Designing an antibody Fv against a Eubacteriales transcriptional regulator

The target is a transcriptional regulator from Eubacteriales, or possibly one domain of it. The site is a mostly helical surface with adjoining loops, where charged side chains lie beside hydrophobic ones.

Target sequence: MYLKRLRELREDHDLKQTDIAKLLGIHQPVYSRYERGYQNIPLEHLVKLADFYQVSLDYIFERTEEK

Starting heavy and light chains: VH: EVQLVESGGGLMRPGGSLKLSCAASGFTISDYQVSWVRQTPEKRLEWVAYIMKDNDYKYYADTEKGRFTISRDNAKNTLYLQLSSLKIEDTAMYYCVRREKGKLFAFYWGQGTSVTVSS VL: DIKMTQSPSSMYASLGERVTFTCKASQDVIKLVSWFQQRPGKSPKTLIYRADKLADGVPSRFSGSGSGQDYSLTISSLEYEDMGVYFCLQGFSDPATFGGGTKLELK

Co-folded model of the target and the binder:
């Protein structure tokens, strides 16, 4: 599943993929595959990013425009 | 228009208990991560506890060692901190803090309520 | 826990001077640093978030910079209302931790 809002949130905050990888405790190529939709992001990481960005999972899934 | 107003502080003996309140206005408290932060007489700032907006996950600092309980009453739009087994080291100004959305680690701070623990 | 070191604990400056505060993290915090101002007798107020972003309503004489472990806050021209204590905070690792603060006093 491609989650375009992960890239948008990261870029809106001027963060690199390596920064998010460090935040999640994973290697940058792994995060790159999540962000590009080549591999599904584990729920644990997705929840951590939602909490980090202070947005809902519904926002990340494009089920709402309300952050 | 946004306000956070803390209350319930006071002078206590060691071993006592207090319940601090933080009345929120101009926003819905359950929409935000809200926290208690304290400032010691030496001016050091320390996180005490926070509660997440979506899942009621609660975090407590190790320094209180299970003596404090954070809670939220959505109907009253109010955050609480129950302080128990108070120690002299708990003497501080206690602030209610709202984490801002869309700005990584920007915060809106209340005015604080003072807790003094002395024998 | 990540230690945030602010040194010195106090400094003095004259009105109109350029003032720089420093904060060193015990590890790379990927620019997840915020700066707060606490005027005498007041609660803290956010000045800067994410190392270099100015919070709403904060005068443009304030700016932040840094990366990795080393961060700074600059007041380009000191005004009387800028007296107080300045704190940094890291948001990279839970728990978030504050620096010890630097008190700014007038000469």
């Amino acid at each position: 599943m491609y989650l375009k809002r992960l890239r948008e949130l990261r870029e809106d905050h001027d963060l690199k993929q390596t920064d998010i990888a460090k935040l999640l405790g994973i290697h940058q190529p792994v995060y790159s595959r999540y962000e590009r939709g080549y591999q599904n992001i584990p729920l644990e990481h997705l929840v951590k990013l939602a909490d980090f960005y202070q947005v809902s999972l519904d926002y990340i899934f494009e089920r709402t425009e309300e952050k | 228009e946004v306000q956070l107003v803390e209350s319930g502080g006071g002078l206590m003996r060691p071993g006592g208990s207090l319940k601090l309140s933080c009345a929120a206005s101009g926003f819905t408290i359950s929409d935000y991560q809200v926290s208690w932060v304290r400032q010691t007489p030496e001016k050091r700032l320390e996180w005490v506890a926070y509660i997440m907006k979506d899942n009621d996950y609660k975090y407590y600092a190790d320094t209180e060692k299970g003596r404090f309980t954070i809670s939220r009453d959505n109907a009253k739009n109010t955050l609480y901190l129950q302080l128990s087994s108070l120690k002299i080291e708990d003497t501080a100004m206690y602030y209610c803090v709202r984490r801002e959305k869309g700005k990584l680690f920007a915060f809106y701070w209340g005015q604080g309520t003072s807790v003094t623990v002395s024998s | 826990d990540i230690k945030m070191t602010q040194s010195p604990s106090s400094m003095y400056a004259s009105l109109g001077e350029r003032v720089t505060f420093t904060c060193k993290a015990s590890q790379d915090v990927i620019k997840l640093v915020s700066w707060f101002q606490q005027r005498p007798g007041k609660s803290p107020k956010t000045l800067i978030y994410r190392a270099d972003k100015l919070a709403d309503g904060v005068p443009s004489r304030f700016s932040g910079s840094g990366s990795g472990q080393d961060y700074s806050l600059t007041i380009s021209s000191l005004e009387y209302e800028d007296m107080g204590v300045y704190f940094c905070l890291q948001g990279f690792s839970d728990p978030a931790t504050f620096g010890g603060g630097t008190k700014l006093e007038l000469k």

Numbering runs sequentially along each chain, and every change is in the antibody. All structures and binding effects here are predictions from modelled interfaces, not measurements.

At the start, the heavy chain meets target H13, D51, F52 and Q54, while the light chain covers target H13, D14, D19, K22, L23 and F52. Each design is made from the best design so far and compared with it.

1. Heavy-chain D54->N with light-chain L32->M is predicted to weaken affinity for the target. Heavy-chain position 54, in CDR-H2, makes no lasting contact either way. In CDR-L1, leucine rests against target F52, and the longer methionine also reaches target L15. Heavy-chain K53 gains a hydrogen bond to the target Q54 backbone. These added contacts do not explain the decline, and the starting design stays.

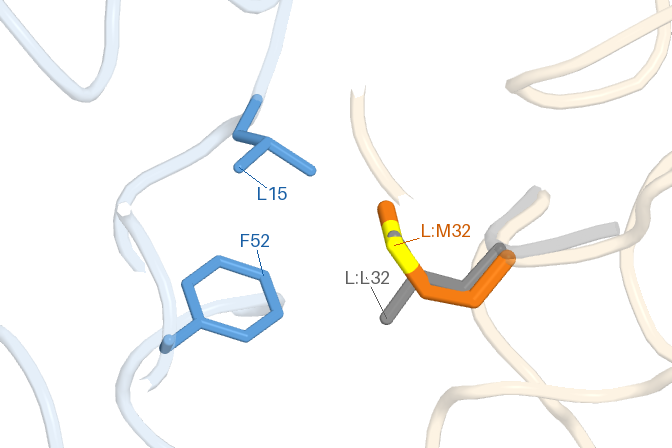
Light-chain L32->M beside target L15 and F52, with the old side chain gray, the new one orange and target residues blue. Dashes in these pictures mark polar contacts in a single prediction; only those that persist from model to model count as bonds in the text.

2. Per the model, light-chain I30->V with F92->L greatly impairs recognition of the target. Light-chain I30 (CDR-L1) lies against target D19 and K22, and F92 (CDR-L3) against target K22 and L23. Both replacements are smaller and may cover this patch less well, but the model cannot place the variant reliably, so that remains a guess. Neither is kept.

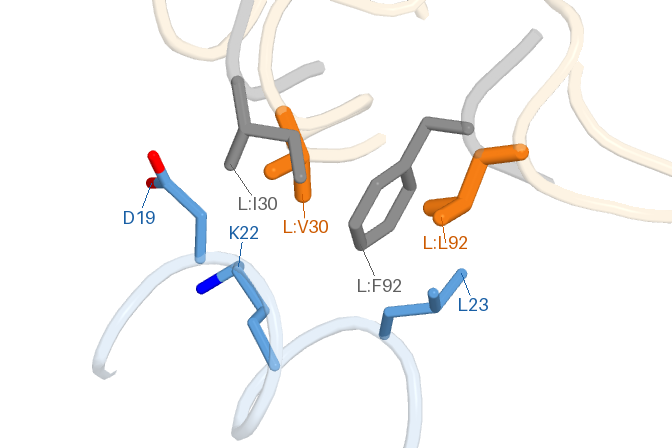
Light-chain I30->V and F92->L with target D19, K22 and L23.

3. With heavy-chain G102->Y and light-chain D28->S, the binder is predicted to bind far more loosely. The CDR-H3 glycine only grazes target H13, and tyrosine adds a bulky ring there. In CDR-L1, serine lacks the charge that lets D28 form a salt bridge with target K22. Either could matter, but no dependable bound structure emerges, and both are dropped.

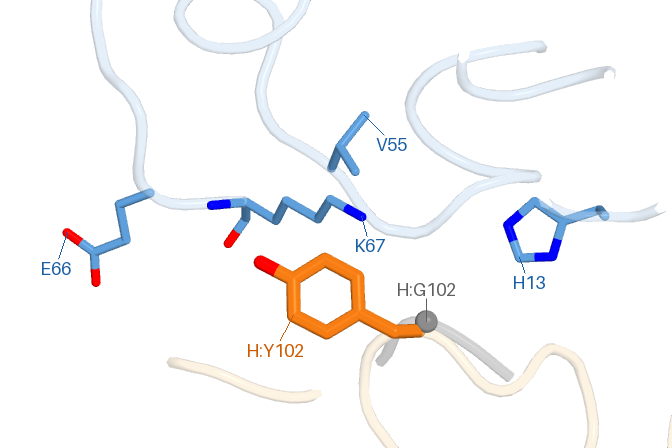
Heavy-chain G102->Y, laid onto the earlier design's pose, with target H13, V55, E66 and K67.

4. The form with heavy-chain D56->N and light-chain A55->E is predicted to grip the target more tightly. The first change removes a negative charge from CDR-H2 and the second adds one to CDR-L2. Neither position holds a steady contact before or after, so direct contacts do not account for the gain. This becomes the best design so far.

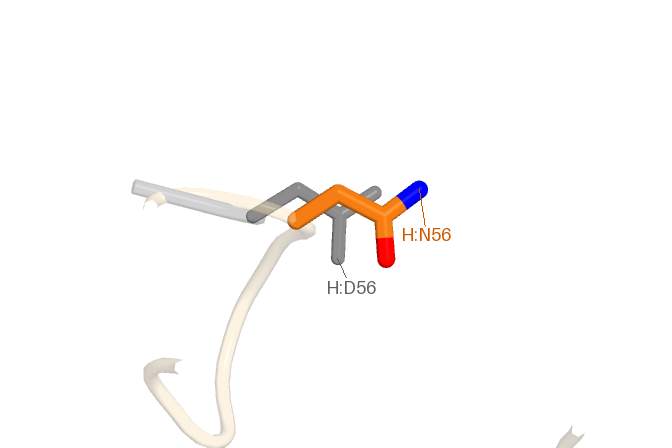
Heavy-chain D56->N, with no target residue near enough to draw.

5. Light-chain R50->V with F92->Y is expected to weaken the complex. In the best design so far, R50 (CDR-L2) hydrogen-bonds to the target D14 backbone, lies against target L15 and forms a salt bridge with target D19. The short, uncharged valine merely brushes target H13. Light-chain Y92 keeps target K22 but loses L23, and heavy-chain F105 leaves target F52. New contacts with target H13 and Y53 apparently do not compensate, and both changes are discarded.

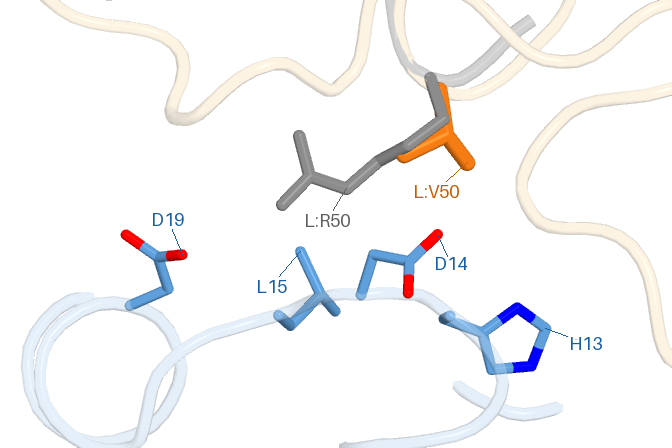
Light-chain R50->V with target H13, D14, L15 and D19.

6. Heavy-chain M52->S with G102->P improves predicted affinity. In CDR-H2, methionine lies against target D51, which serine hardly reaches. Proline, like glycine, only grazes target H13. The backbones of heavy-chain E100 and K103 now hydrogen-bond to target Q54, while heavy-chain Q33 loses its bond to that residue and light-chain R50 loses its salt bridge to target D19. Proline may hold CDR-H3 in a shape that suits Q54, though its effect cannot be separated from serine's. Both changes carry forward.

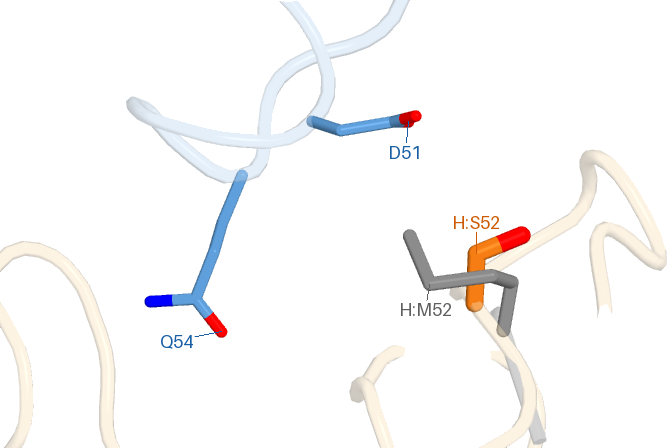
Heavy-chain M52->S with target D51 and Q54.

7. Per the model, heavy-chain N55->E, P102->G and F105->L with light-chain L32->I severely impair recognition. Heavy-chain position 55 stays clear of the target and position 102 still grazes target H13. Light-chain I32 keeps its contact with target F52, but heavy-chain L105 loses the one phenylalanine made. Heavy-chain R99 loses its hydrogen bond to the target F52 backbone, and E100 and K103 lose theirs to target Q54. A more flexible CDR-H3 without its aromatic ring plausibly sits less well. None is kept.

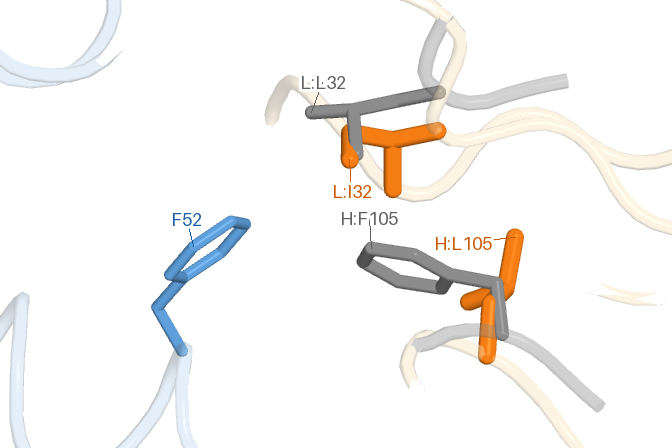
Light-chain L32->I and heavy-chain F105->L with target F52.

8. With heavy-chain K53->Q, N55->G and Y57->Q plus light-chain P95->I, the binder is predicted to bind more tightly. Heavy-chain Q57 rests against target V47, where tyrosine had no steady contact. Heavy-chain position 53 still skims target Q54 and K67, while heavy-chain 55 and light-chain 95 stay out of contact. Elsewhere, heavy-chain Q33 and R99 gain hydrogen bonds to the target D51 backbone, and light-chain D94 forms a salt bridge with target K48. The wider hold on this helix probably helps, though no single change can be credited. This is now the best design so far.

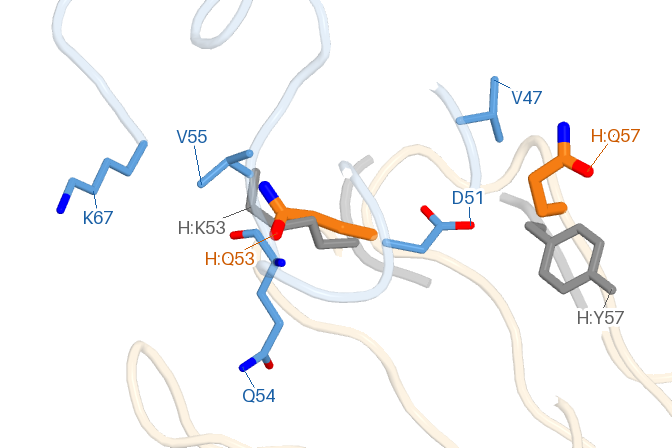
Heavy-chain K53->Q and Y57->Q with target V47, D51, Q54, V55 and K67.

9. The form with heavy-chain N56->S and light-chain A96->P is predicted to grip the target about as tightly. These CDR-H2 and CDR-L3 positions have no lasting target contact before or after, which fits the neutral result. The changes are not adopted.

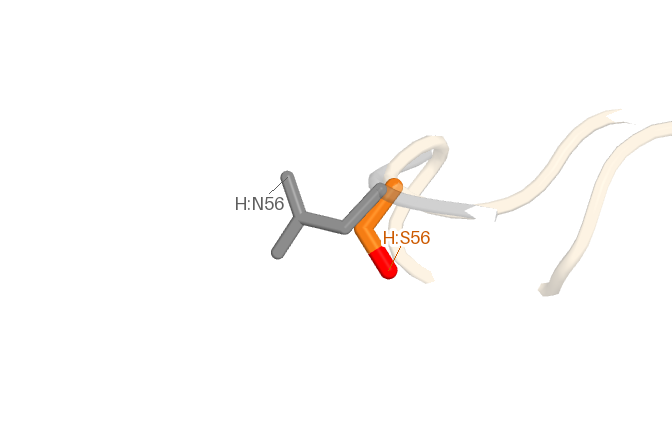
Heavy-chain N56->S, with no target residue within drawing range.

10. Heavy-chain S52->F and R99->K with light-chain D28->N and F92->L are expected to weaken the complex greatly. Heavy-chain R99, in CDR-H3, hydrogen-bonds to target Q54 and the backbones of target D51 and F52. Lysine keeps the charge but lacks the branched guanidinium group, and only rests against Q54. Neutral light-chain N28 loses the salt bridge to target K22, and heavy-chain F105 and K103 also lose contacts. Light-chain L92 still meets target K22 and L23, and heavy-chain F52 leans on target D51. The lost polar bonds are a likely cause, and all four changes are dropped.

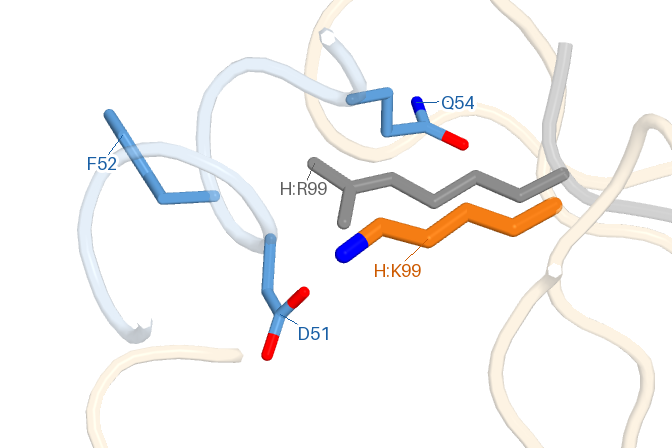
Heavy-chain R99->K with target D51, F52 and Q54.

11. Light-chain K53->R with F92->W sharply weakens predicted affinity. In CDR-L2, arginine turns a glancing contact with target D14 into a salt bridge, and tryptophan meets target K22 and L23 as phenylalanine does. Heavy-chain R99 loses its hydrogen bond to target Q54. The larger ring may shift the binder, but the contacts hardly explain so large a drop. Neither is kept.

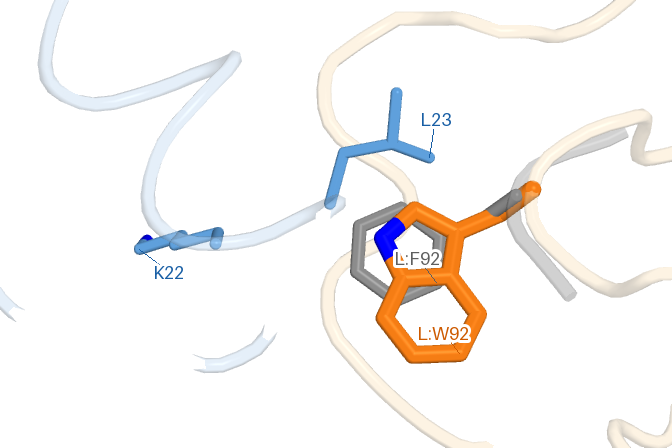
Light-chain F92->W with target K22 and L23.

12. Per the model, heavy-chain Q53->L with R99->K probably impairs recognition. Leucine gains a hydrophobic contact with target V55, where glutamine only skimmed Q54 and K67. Lysine again lacks arginine's hydrogen bonds to target D51, F52 and Q54, and heavy-chain Q33 and K103 lose their bonds to target D51 and Q54, respectively. The repeat suggests that charge alone is not enough at position 99. Design 8 remains the best design so far.

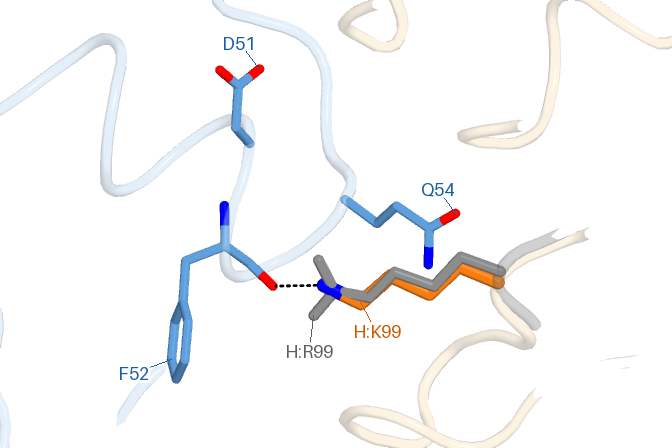
Heavy-chain R99->K with target D51, F52 and Q54.

13. With heavy-chain S52->A and light-chain I30->T, the binder is predicted to bind much more loosely. Alanine, like serine, scarcely reaches target D51. The smaller, more polar threonine keeps target K22 but loses D19. Heavy-chain Q33 and R99 lose their bonds to the target D51 backbone, and R99 its bond to target Q54. New hydrogen bonds to target H13 and Q54 appear, suggesting that the binder settles differently and less favorably. Both changes are discarded.

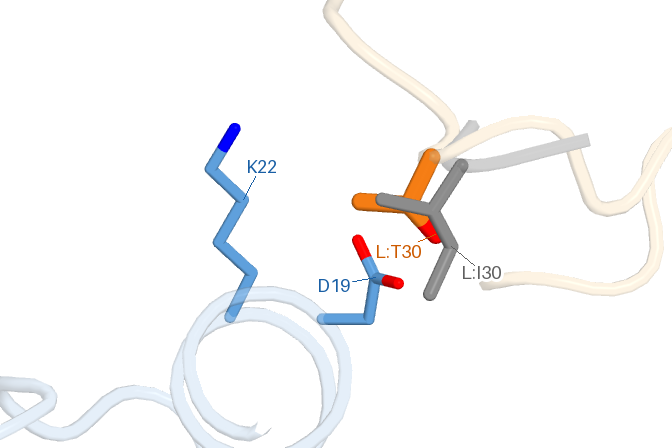
Light-chain I30->T with target D19 and K22.

14. The form with heavy-chain R99->T and light-chain I30->L is predicted to grip the target far less tightly. Leucine preserves the contacts with target D19 and K22. The short threonine still touches target Q54 but makes none of arginine's hydrogen bonds, and heavy-chain Q33 and E100 lose theirs too. Despite new contacts with target H13, Y53 and K67, the loss of this network seems the likelier cause. Neither change carries forward.

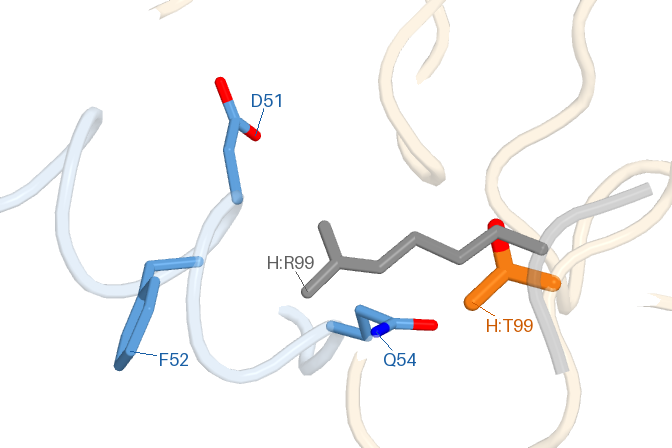
Heavy-chain R99->T with target D51, F52 and Q54.

15. Heavy-chain Q57->D, Y59->F and P102->N with light-chain D94->S are expected to weaken the complex. Heavy-chain D57 loses target V47, F59 lacks the hydroxyl that bonded to target D51, and light-chain S94 gives up the salt bridge to target K48. Heavy-chain N102 only grazes target H13 and K67. Heavy-chain Q33 and Y50 pick up bonds to target D51, but R99 loses those to D51 and Q54. The hold on this helix appears to loosen, and the changes are dropped.

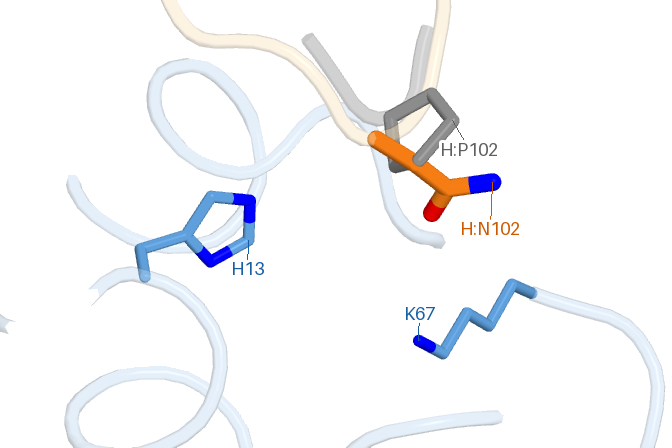
Heavy-chain P102->N with target H13 and K67.

16. Light-chain I30->F with R50->Y greatly weakens predicted affinity. Aromatic rings replace the isoleucine against target D19 and K22 and the arginine against target L15. Crowding is possible, but the model finds no trustworthy placement from which to judge. Neither is kept.

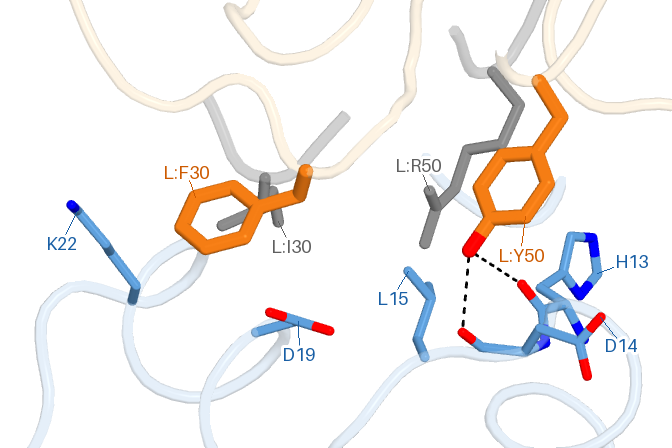
Light-chain R50->Y and I30->F with target H13, D14, L15, D19 and K22.

Design 8 is the best overall, with a confidently modelled interface and far better predicted binding than the start. It carries heavy-chain M52->S, K53->Q, N55->G, D56->N, Y57->Q and G102->P, and light-chain A55->E and P95->I.

Final sequences: VH: EVQLVESGGGLMRPGGSLKLSCAASGFTISDYQVSWVRQTPEKRLEWVAYISQDGNQKYYADTEKGRFTISRDNAKNTLYLQLSSLKIEDTAMYYCVRREKPKLFAFYWGQGTSVTVSS VL: DIKMTQSPSSMYASLGERVTFTCKASQDVIKLVSWFQQRPGKSPKTLIYRADKLEDGVPSRFSGSGSGQDYSLTISSLEYEDMGVYFCLQGFSDIATFGGGTKLELK

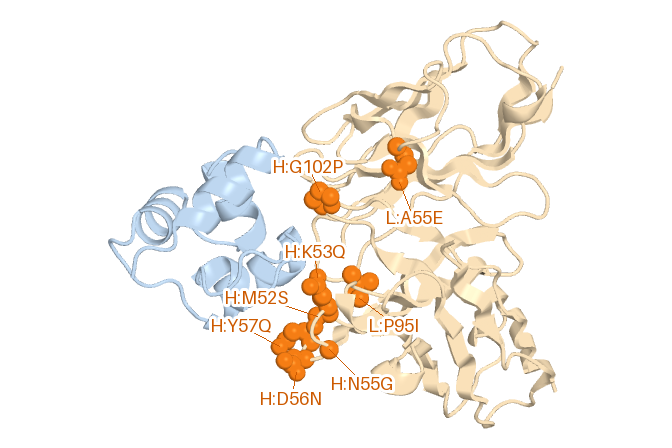
The final complex, with the target pale blue, the binder pale orange and side chains that differ from the start as orange spheres.

The predictions favor a binder that hydrogen-bonds to target D51, F52 and Q54. That means arginine at heavy-chain 99, supported by heavy-chain Q33, the Y59 hydroxyl and the backbone of a CDR-H3 carrying P102. Hydrophobic heavy-chain L104 and F105 and light-chain L32 surround target F52, while heavy-chain Q57 reaches target V47. Acidic light-chain D28 and D94 pair with target K22 and K48. Light-chain I30 and F92 cover the patch formed by target D19, K22 and L23, and light-chain R50 lies against target L15.

The predictions argue against lysine or threonine at heavy-chain 99, neutralizing either of those light-chain aspartates, and replacing light-chain I30, R50 or F92, even with similar side chains. Each was tried only alongside other changes, so the individual effects remain inferences. A new contact is not enough on its own, especially when the hydrogen bonds around target D51 and Q54 are lost with it.